Nanobody variants against a DUF493 domain-containing protein

The target is a DUF493 domain-containing protein from Verrucomicrobiota.

Target sequence: MRELNQDELDQLFPAECHFKVICKDREGMEKDLNQSLEDIGLTGIVFQPRGRSAKGTYITFDLSMVVESHERMRAMDEAIRAVEGVRMLL

Starting nanobody, numbered sequentially along the chain: EVQLVESGGGLVQAGGSLRLSCAASGFTVGNYQMGWYRQAPGKQRVVVASIYSSGGTNYPDSVKGRFTISRDNAKNTVYLQMNSLKPEDTAVYYCAKITAGFRVIVHWGQGTQVTVSS

Here is the predicted structure of the unmutated complex.
Amino acid sequence: MRELNQDELDQLFPAECHFKVICKDREGMEKDLNQSLEDIGLTGIVFQPRGRSAKGTYITFDLSMVVESHERMRAMDEAIRAVEGVRMLL
Amino acid sequence: EVQLVESGGGLVQAGGSLRLSCAASGFTVGNYQMGWYRQAPGKQRVVVASIYSSGGTNYPDSVKGRFTISRDNAKNTVYLQMNSLKPEDTAVYYCAKITAGFRVIVHWGQGTQVTVSS
């Protein structure tokens, strides 16, 4: 399955998106993730914690929502990635 | 293994109707966004209908009011009802399973030809 080009990606939106984020398990991690979305205008959107690693080092958060454009999805990627403690976006 | 098999295409006169079917296997259609896309010769593949896991739908203005996407979860099948067909609707129609997030993965069917004559 090849990667989609920009025009092909644009044609998929609005799209139902499912985001998974692996983070440091630190105080305020969930709050900071939610704030990152508020900072780009996505109010009322809340990440759901999924589980912690066995050693307590990492926590996983999920978010599902309809995203209106590929540009909006890229803005979400950028905002989330900038939060201190974010390790992996799946 | 994800499979999508379209059927119901054919030749129809302008003003006519067709109903396309997309039989799915390897996943449950109600748990995913499904869509119908079309591609005319020399053109890009473009969306004509989306149905979200919630059951909500979306259509571009070019087909809104004429096309209806639906699903039957018991039959694991997605439909496209096309009414008031126009020659510009002539295209290969594809069913799609869309998985989107930080990565986007699309599974396509083989396509079914719709030809609308004047």

All structures and binding outcomes described here come from a model, and none has been measured.

Following Y52->N in the binder's CDR2, the target is predicted to be bound worse than by the starting parent sequence. Y52 lies against target A15, E16 and V66 and hydrogen bonds to the backbone of P14. With asparagine the model finds no reliable pose, possibly because a small polar side chain cannot cover this patch.

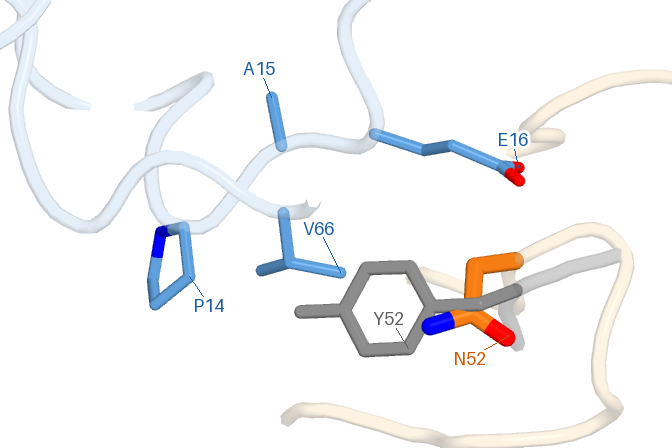
Y52->N is shown with the old side chain in gray, the new one in orange, and target P14, A15, E16 and V66 in blue. Each close-up shows one of several predicted models, with close polar atoms joined by dashes; the text follows the consensus of the predictions, so the two can differ.

The model suggests that Y52->W leaves affinity about where it was. Tryptophan loses the hydrogen bond but rests on target P14, E16 and V66. Binder N58 gains contact with P14, while binder Q33 stops packing against E16. An aromatic face seems to matter more here than the hydroxyl. The parent sequence keeps Y52.

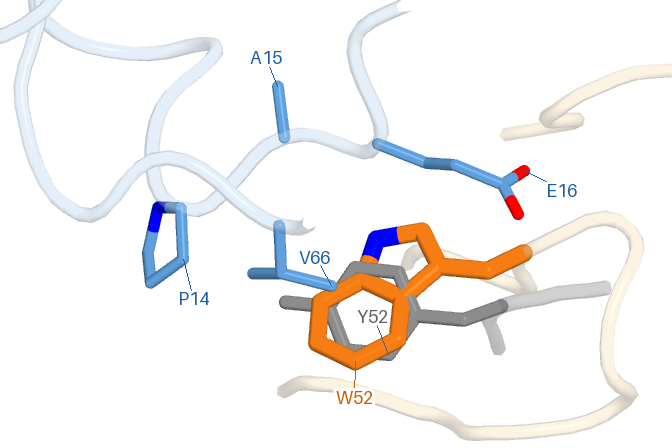
Y52->W is shown beside target P14, A15, E16 and V66.

With F102->M applied in CDR3, predicted binding is reduced. The phenylalanine sits among target strand residues F19, V21, L89 and L90 and helix residues D77 and I80. Methionine reaches only R81 and L90, which suggests that a flexible chain fills this largely hydrophobic pocket less well than a ring.

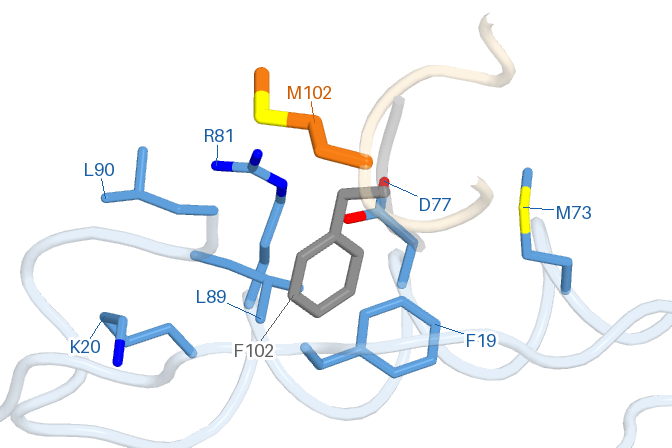
F102->M is shown among target F19, K20, M73, D77, R81, L89 and L90.

The Q33->I mutant, in CDR1, is expected to bind less strongly. Glutamine touches target A15 and E16 and hydrogen bonds to the E16 backbone, whereas isoleucine meets L12 instead. Nearby, binder I98 replaces Y37 and V106 on target L12, V106 shifts to target L4, and binder Y52 loses target V66. The lack of a polar partner for the strand backbone is a plausible cause.

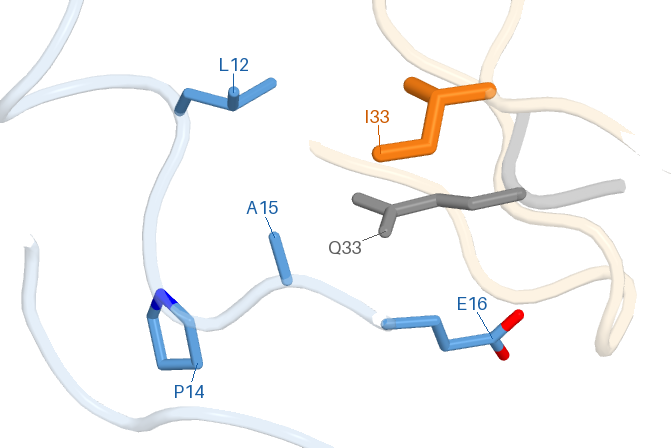
Q33->I is shown with target L12, P14, A15 and E16.

Our model estimates that Y32->F in CDR1 does not appreciably change binding. Tyrosine only grazes target E16 and phenylalanine makes no lasting contact, so the hydroxyl appears to contribute little. Y32 stays.

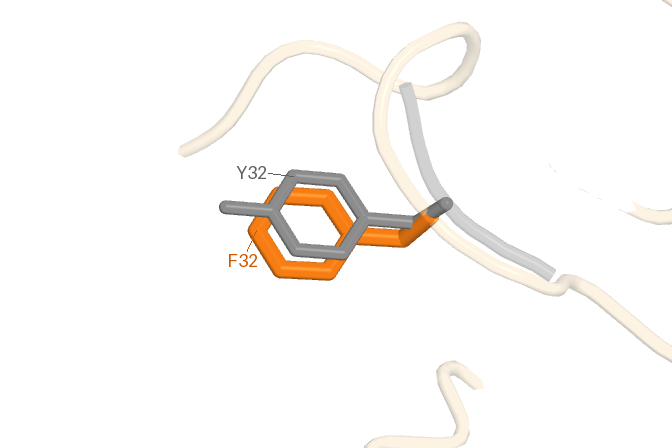
Y32->F is shown with no target residue near enough to draw.

The binder is altered by A100->W in CDR3, and its predicted grip is greatly loosened. Alanine nestles against target C17 while its backbone hydrogen bonds to that of H18. The mutant has no dependable pose. Backbone pairing holds two chains close together, so there is probably no room for an indole ring.

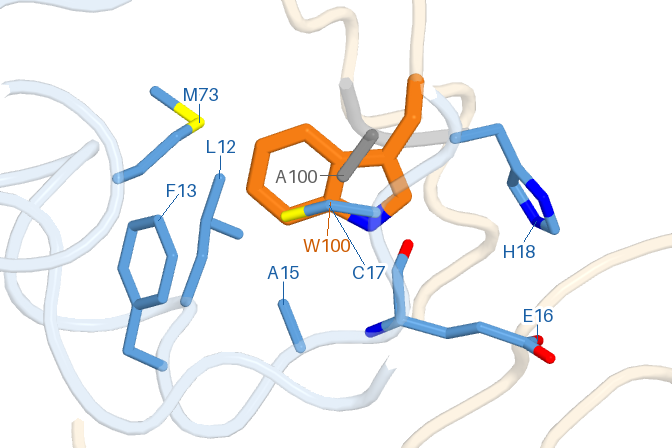
A100->W is shown with target L12, F13, A15, E16, C17, H18 and M73.

Following Y52->L/A100->T, the target is predicted to be bound far worse than by the parent sequence. The pair removes the ring lying on target A15, E16 and V66 and puts a branched side chain at the position facing C17. The model cannot place the complex with confidence, and this mutant alone cannot apportion the loss between the two mutations.

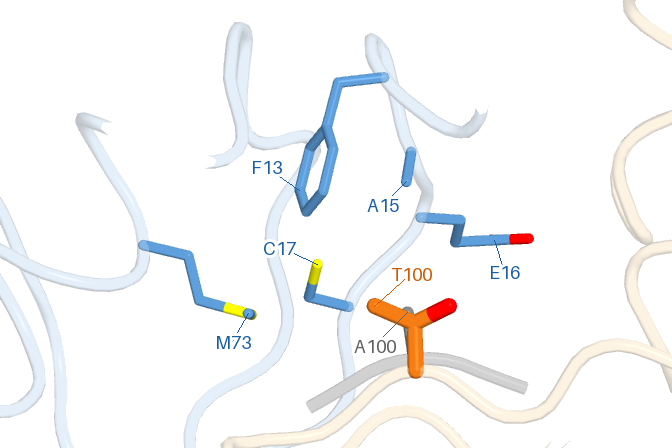
The A100->T mutation of the pair is shown with target F13, A15, E16, C17 and M73.

The model suggests that S53->T in CDR2 leaves affinity roughly unchanged. Both residues hydrogen bond to target E16 through backbone and side chain. Threonine adds some packing against E16, to no evident benefit, and is not carried forward.

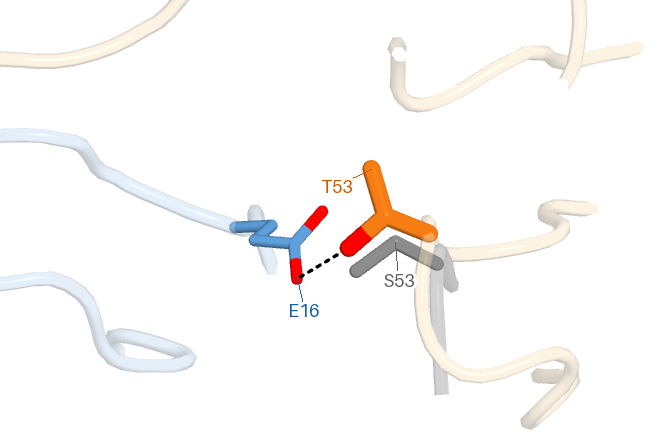
S53->T is shown beside target E16.

With A100->M applied, computed binding is reduced. Where alanine fits against target C17 and pairs with the H18 backbone, methionine yields no trustworthy pose. Even a flexible, unbranched side chain appears too large for the site.

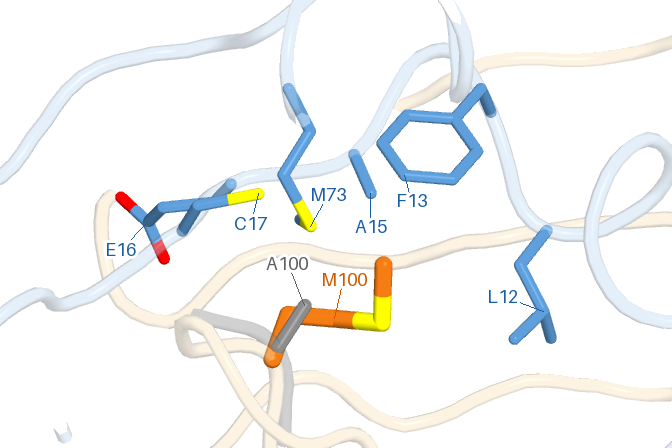
A100->M is shown with target L12, F13, A15, E16, C17 and M73.

The Q33->N mutant is expected to bind about as strongly as the parent sequence. The shorter amide gives up packing on target A15 and E16 but keeps the hydrogen bond to the E16 backbone, supporting the idea that this bond is what counts. Binder S54 gains hydrogen bonds to E16 as S53 loses its backbone one. Binder Y37 and Y52 lose target L12 and V66 respectively, and binder R45 approaches the like charge of target R2. Q33 is retained.

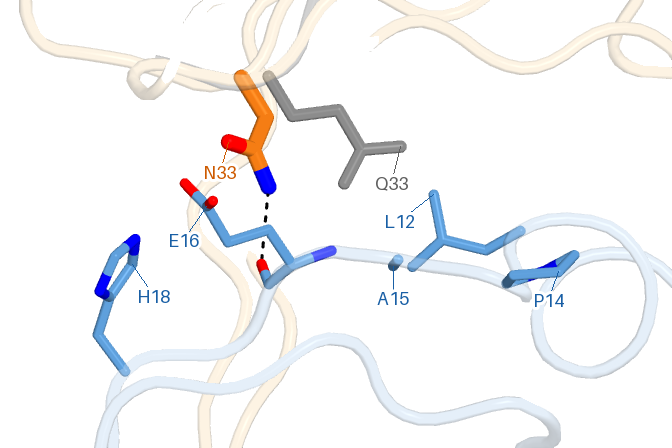
Q33->N is shown with target L12, P14, A15, E16 and H18.

Our model estimates that I105->T in CDR3 boosts binding. Isoleucine has no stable contact with the target, whereas threonine touches M1 at the target's N-terminus. Binder V46 meanwhile loses target Q11. This exchange hardly explains the gain, though a smaller, more polar residue may suit the rim of the interface. The mutant becomes the parent sequence.

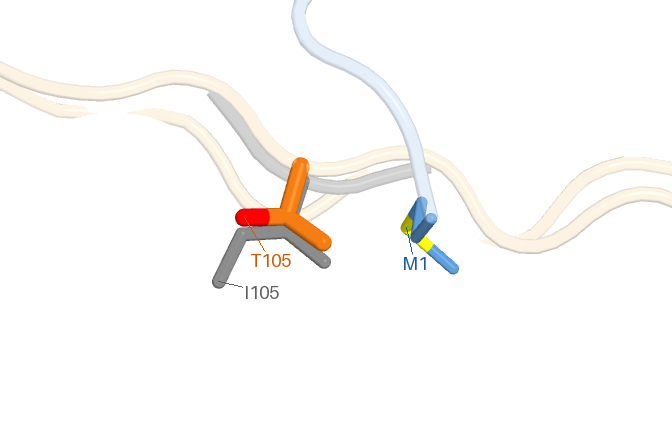
I105->T is shown beside target M1.

The binder is altered by Q33->R, and its modelled hold on the target is much weakened. No convincing pose emerges. Arginine is long and charged, and presumably cannot meet the target E16 backbone in the way the neutral amides of glutamine and asparagine do.

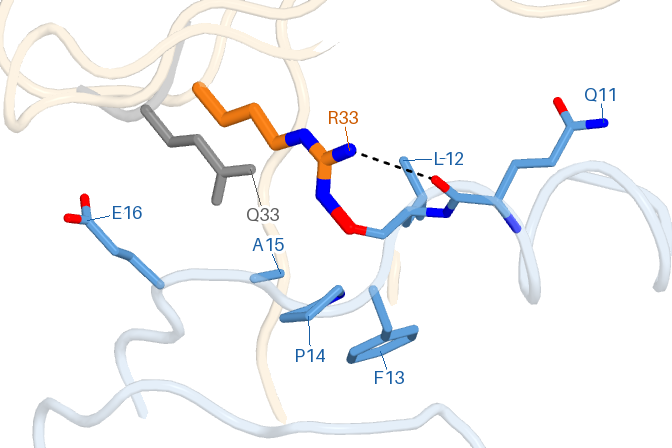
Q33->R is shown with target Q11 through E16.

Following N58->Y/F102->W, the target is predicted to be bound better than by the parent sequence. In CDR2, N58 only brushes target P14, while tyrosine packs against it, as aromatic rings often do with proline. W102 keeps the pocket contacts of phenylalanine, reaches target M76 as well, and hydrogen bonds to the backbone of target K20. Either mutation or both could account for the gain, and both enter the parent sequence.

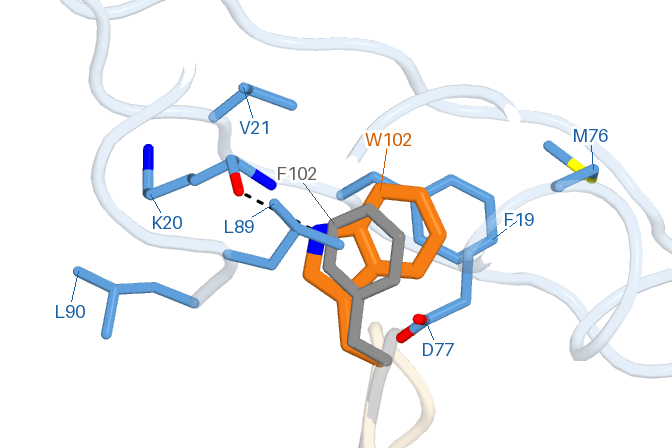
The F102->W mutation of the pair is shown among target F19, K20, V21, M76, D77, L89 and L90.

The model suggests that Y32->M leaves affinity much as before. The glancing contact with target E16 disappears and methionine finds no steady partner, again consistent with a peripheral position. The mutation is not adopted.

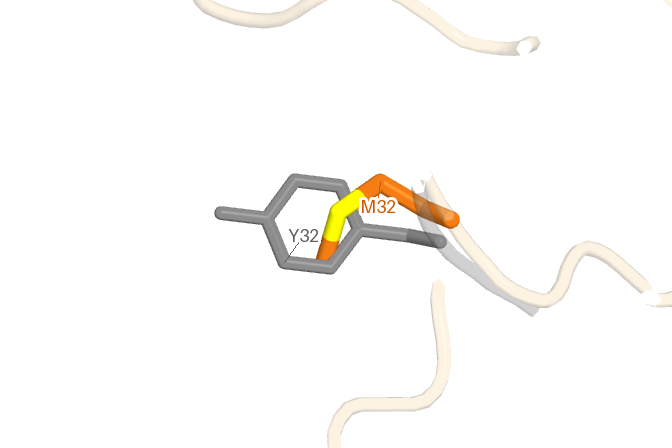
Y32->M is shown without target residues, as none lies close enough.

With A100->T applied alone, predicted binding is sharply reduced. Threonine keeps both the contact with target C17 and the backbone hydrogen bond to H18, and binder Q33 gains contact with target A15, so the contacts do not explain the loss. Crowding by the branched side chain is a reasonable inference, given that methionine and tryptophan also fare poorly here.

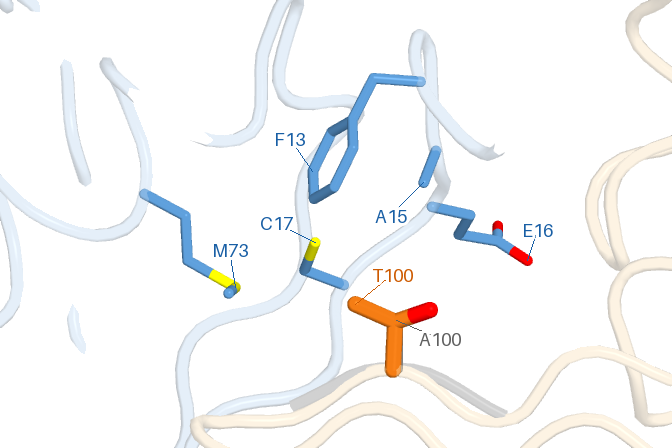
A100->T is shown with target F13, A15, E16, C17 and M73.

The S53->Q mutant is expected to bind more strongly. Position 53 loses its side-chain hydrogen bond to target E16 but keeps the backbone one, and neighboring binder S54 now bonds to E16 through both backbone and side chain. Binder Q33 gains target A15, while binder H107 loses target M1. The benefit may come from CDR2 settling around the glutamate, although similar S54 bonds bring no net gain with Q33->N. Q53 joins the parent sequence.

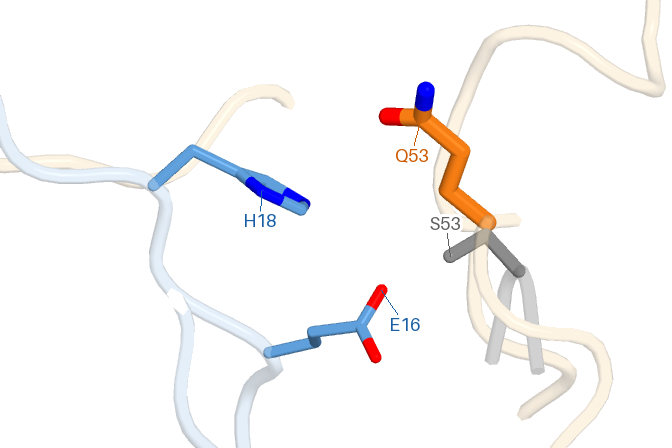
S53->Q is shown beside target E16 and H18.

Our model estimates that A100->W/G101->V greatly diminishes binding. In the parent sequence, A100 pairs with the target strand and the adjacent G101 skims target C17, H18, F19 and M73. With both enlarged, the model settles on no reliable pose. A100->W is already very damaging alone in an earlier parent sequence, so the effect of the valine is unknown.

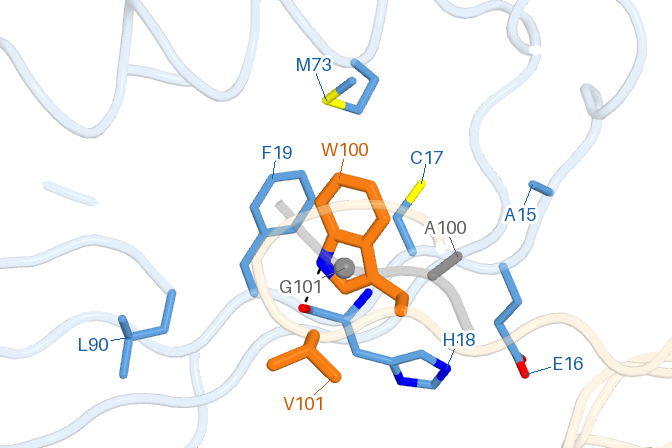
A100->W/G101->V is shown with target A15 through F19, M73 and L90.

The binder is altered by T99->V/W102->F in CDR3, and its predicted grip stays about as it was. Neither residue at 99 holds a contact with the target. Phenylalanine still occupies the pocket but gives up target M76 and the K20 hydrogen bond, and binder V104 loses target M73. Either tryptophan's extra contacts are worth little or valine compensates indirectly, and the pair cannot distinguish these readings. The parent sequence keeps T99 and W102.

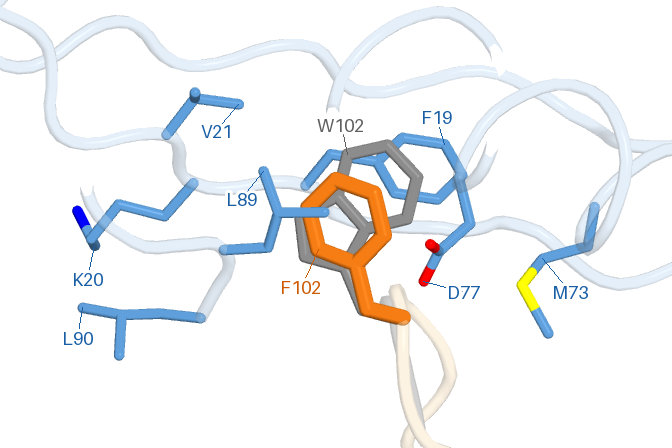
The W102->F mutation of the pair is shown among target F19, K20, V21, M73, D77, L89 and L90.

The best design overall carries S53->Q/N58->Y/F102->W/I105->T. It is predicted to bind far better than the starting nanobody, and its interface is modelled with confidence.

Final sequence: EVQLVESGGGLVQAGGSLRLSCAASGFTVGNYQMGWYRQAPGKQRVVVASIYQSGGTYYPDSVKGRFTISRDNAKNTVYLQMNSLKPEDTAVYYCAKITAGWRVTVHWGQGTQVTVSS

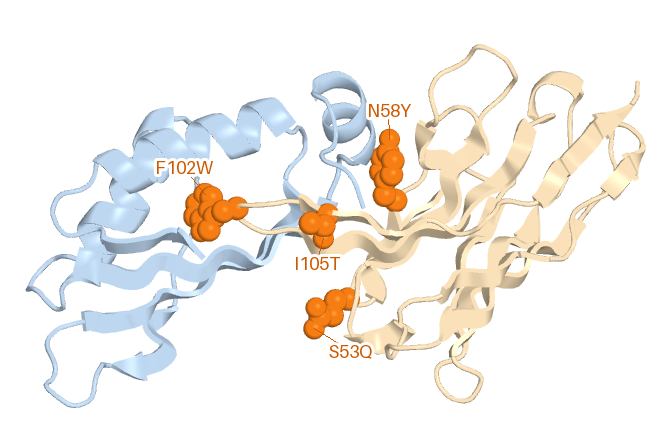
The whole final complex is shown with the target in pale blue, the binder in pale orange, and the side chains that differ from the start as orange spheres.

The predictions favor a binder that lies close along the target strand from A15 to V21 and puts an aromatic ring into the pocket lined by F19, V21, I80, L89 and L90. Binder position 102 supplies that ring, as tryptophan or phenylalanine. Position 100 does best as alanine, small enough to sit against target C17 while pairing with the H18 backbone.

Around target E16, the predictions favor a neutral amide at binder position 33, an aromatic residue at 52, and glutamine at 53, with hydrogen bonds from the CDR2 backbone and S54. Threonine is preferred to isoleucine at 105. Tyrosine at 58 covers target P14, though it is never tested as a single mutation. Binder Y37, V104, V106 and W108 gather around target L12 in the final model, but their importance is untested, while position 32 tolerates both replacements tried.

The changes to avoid, on these predictions, are a larger side chain at 100, isoleucine or arginine at 33, and loss of the aromatic ring at 52 or 102.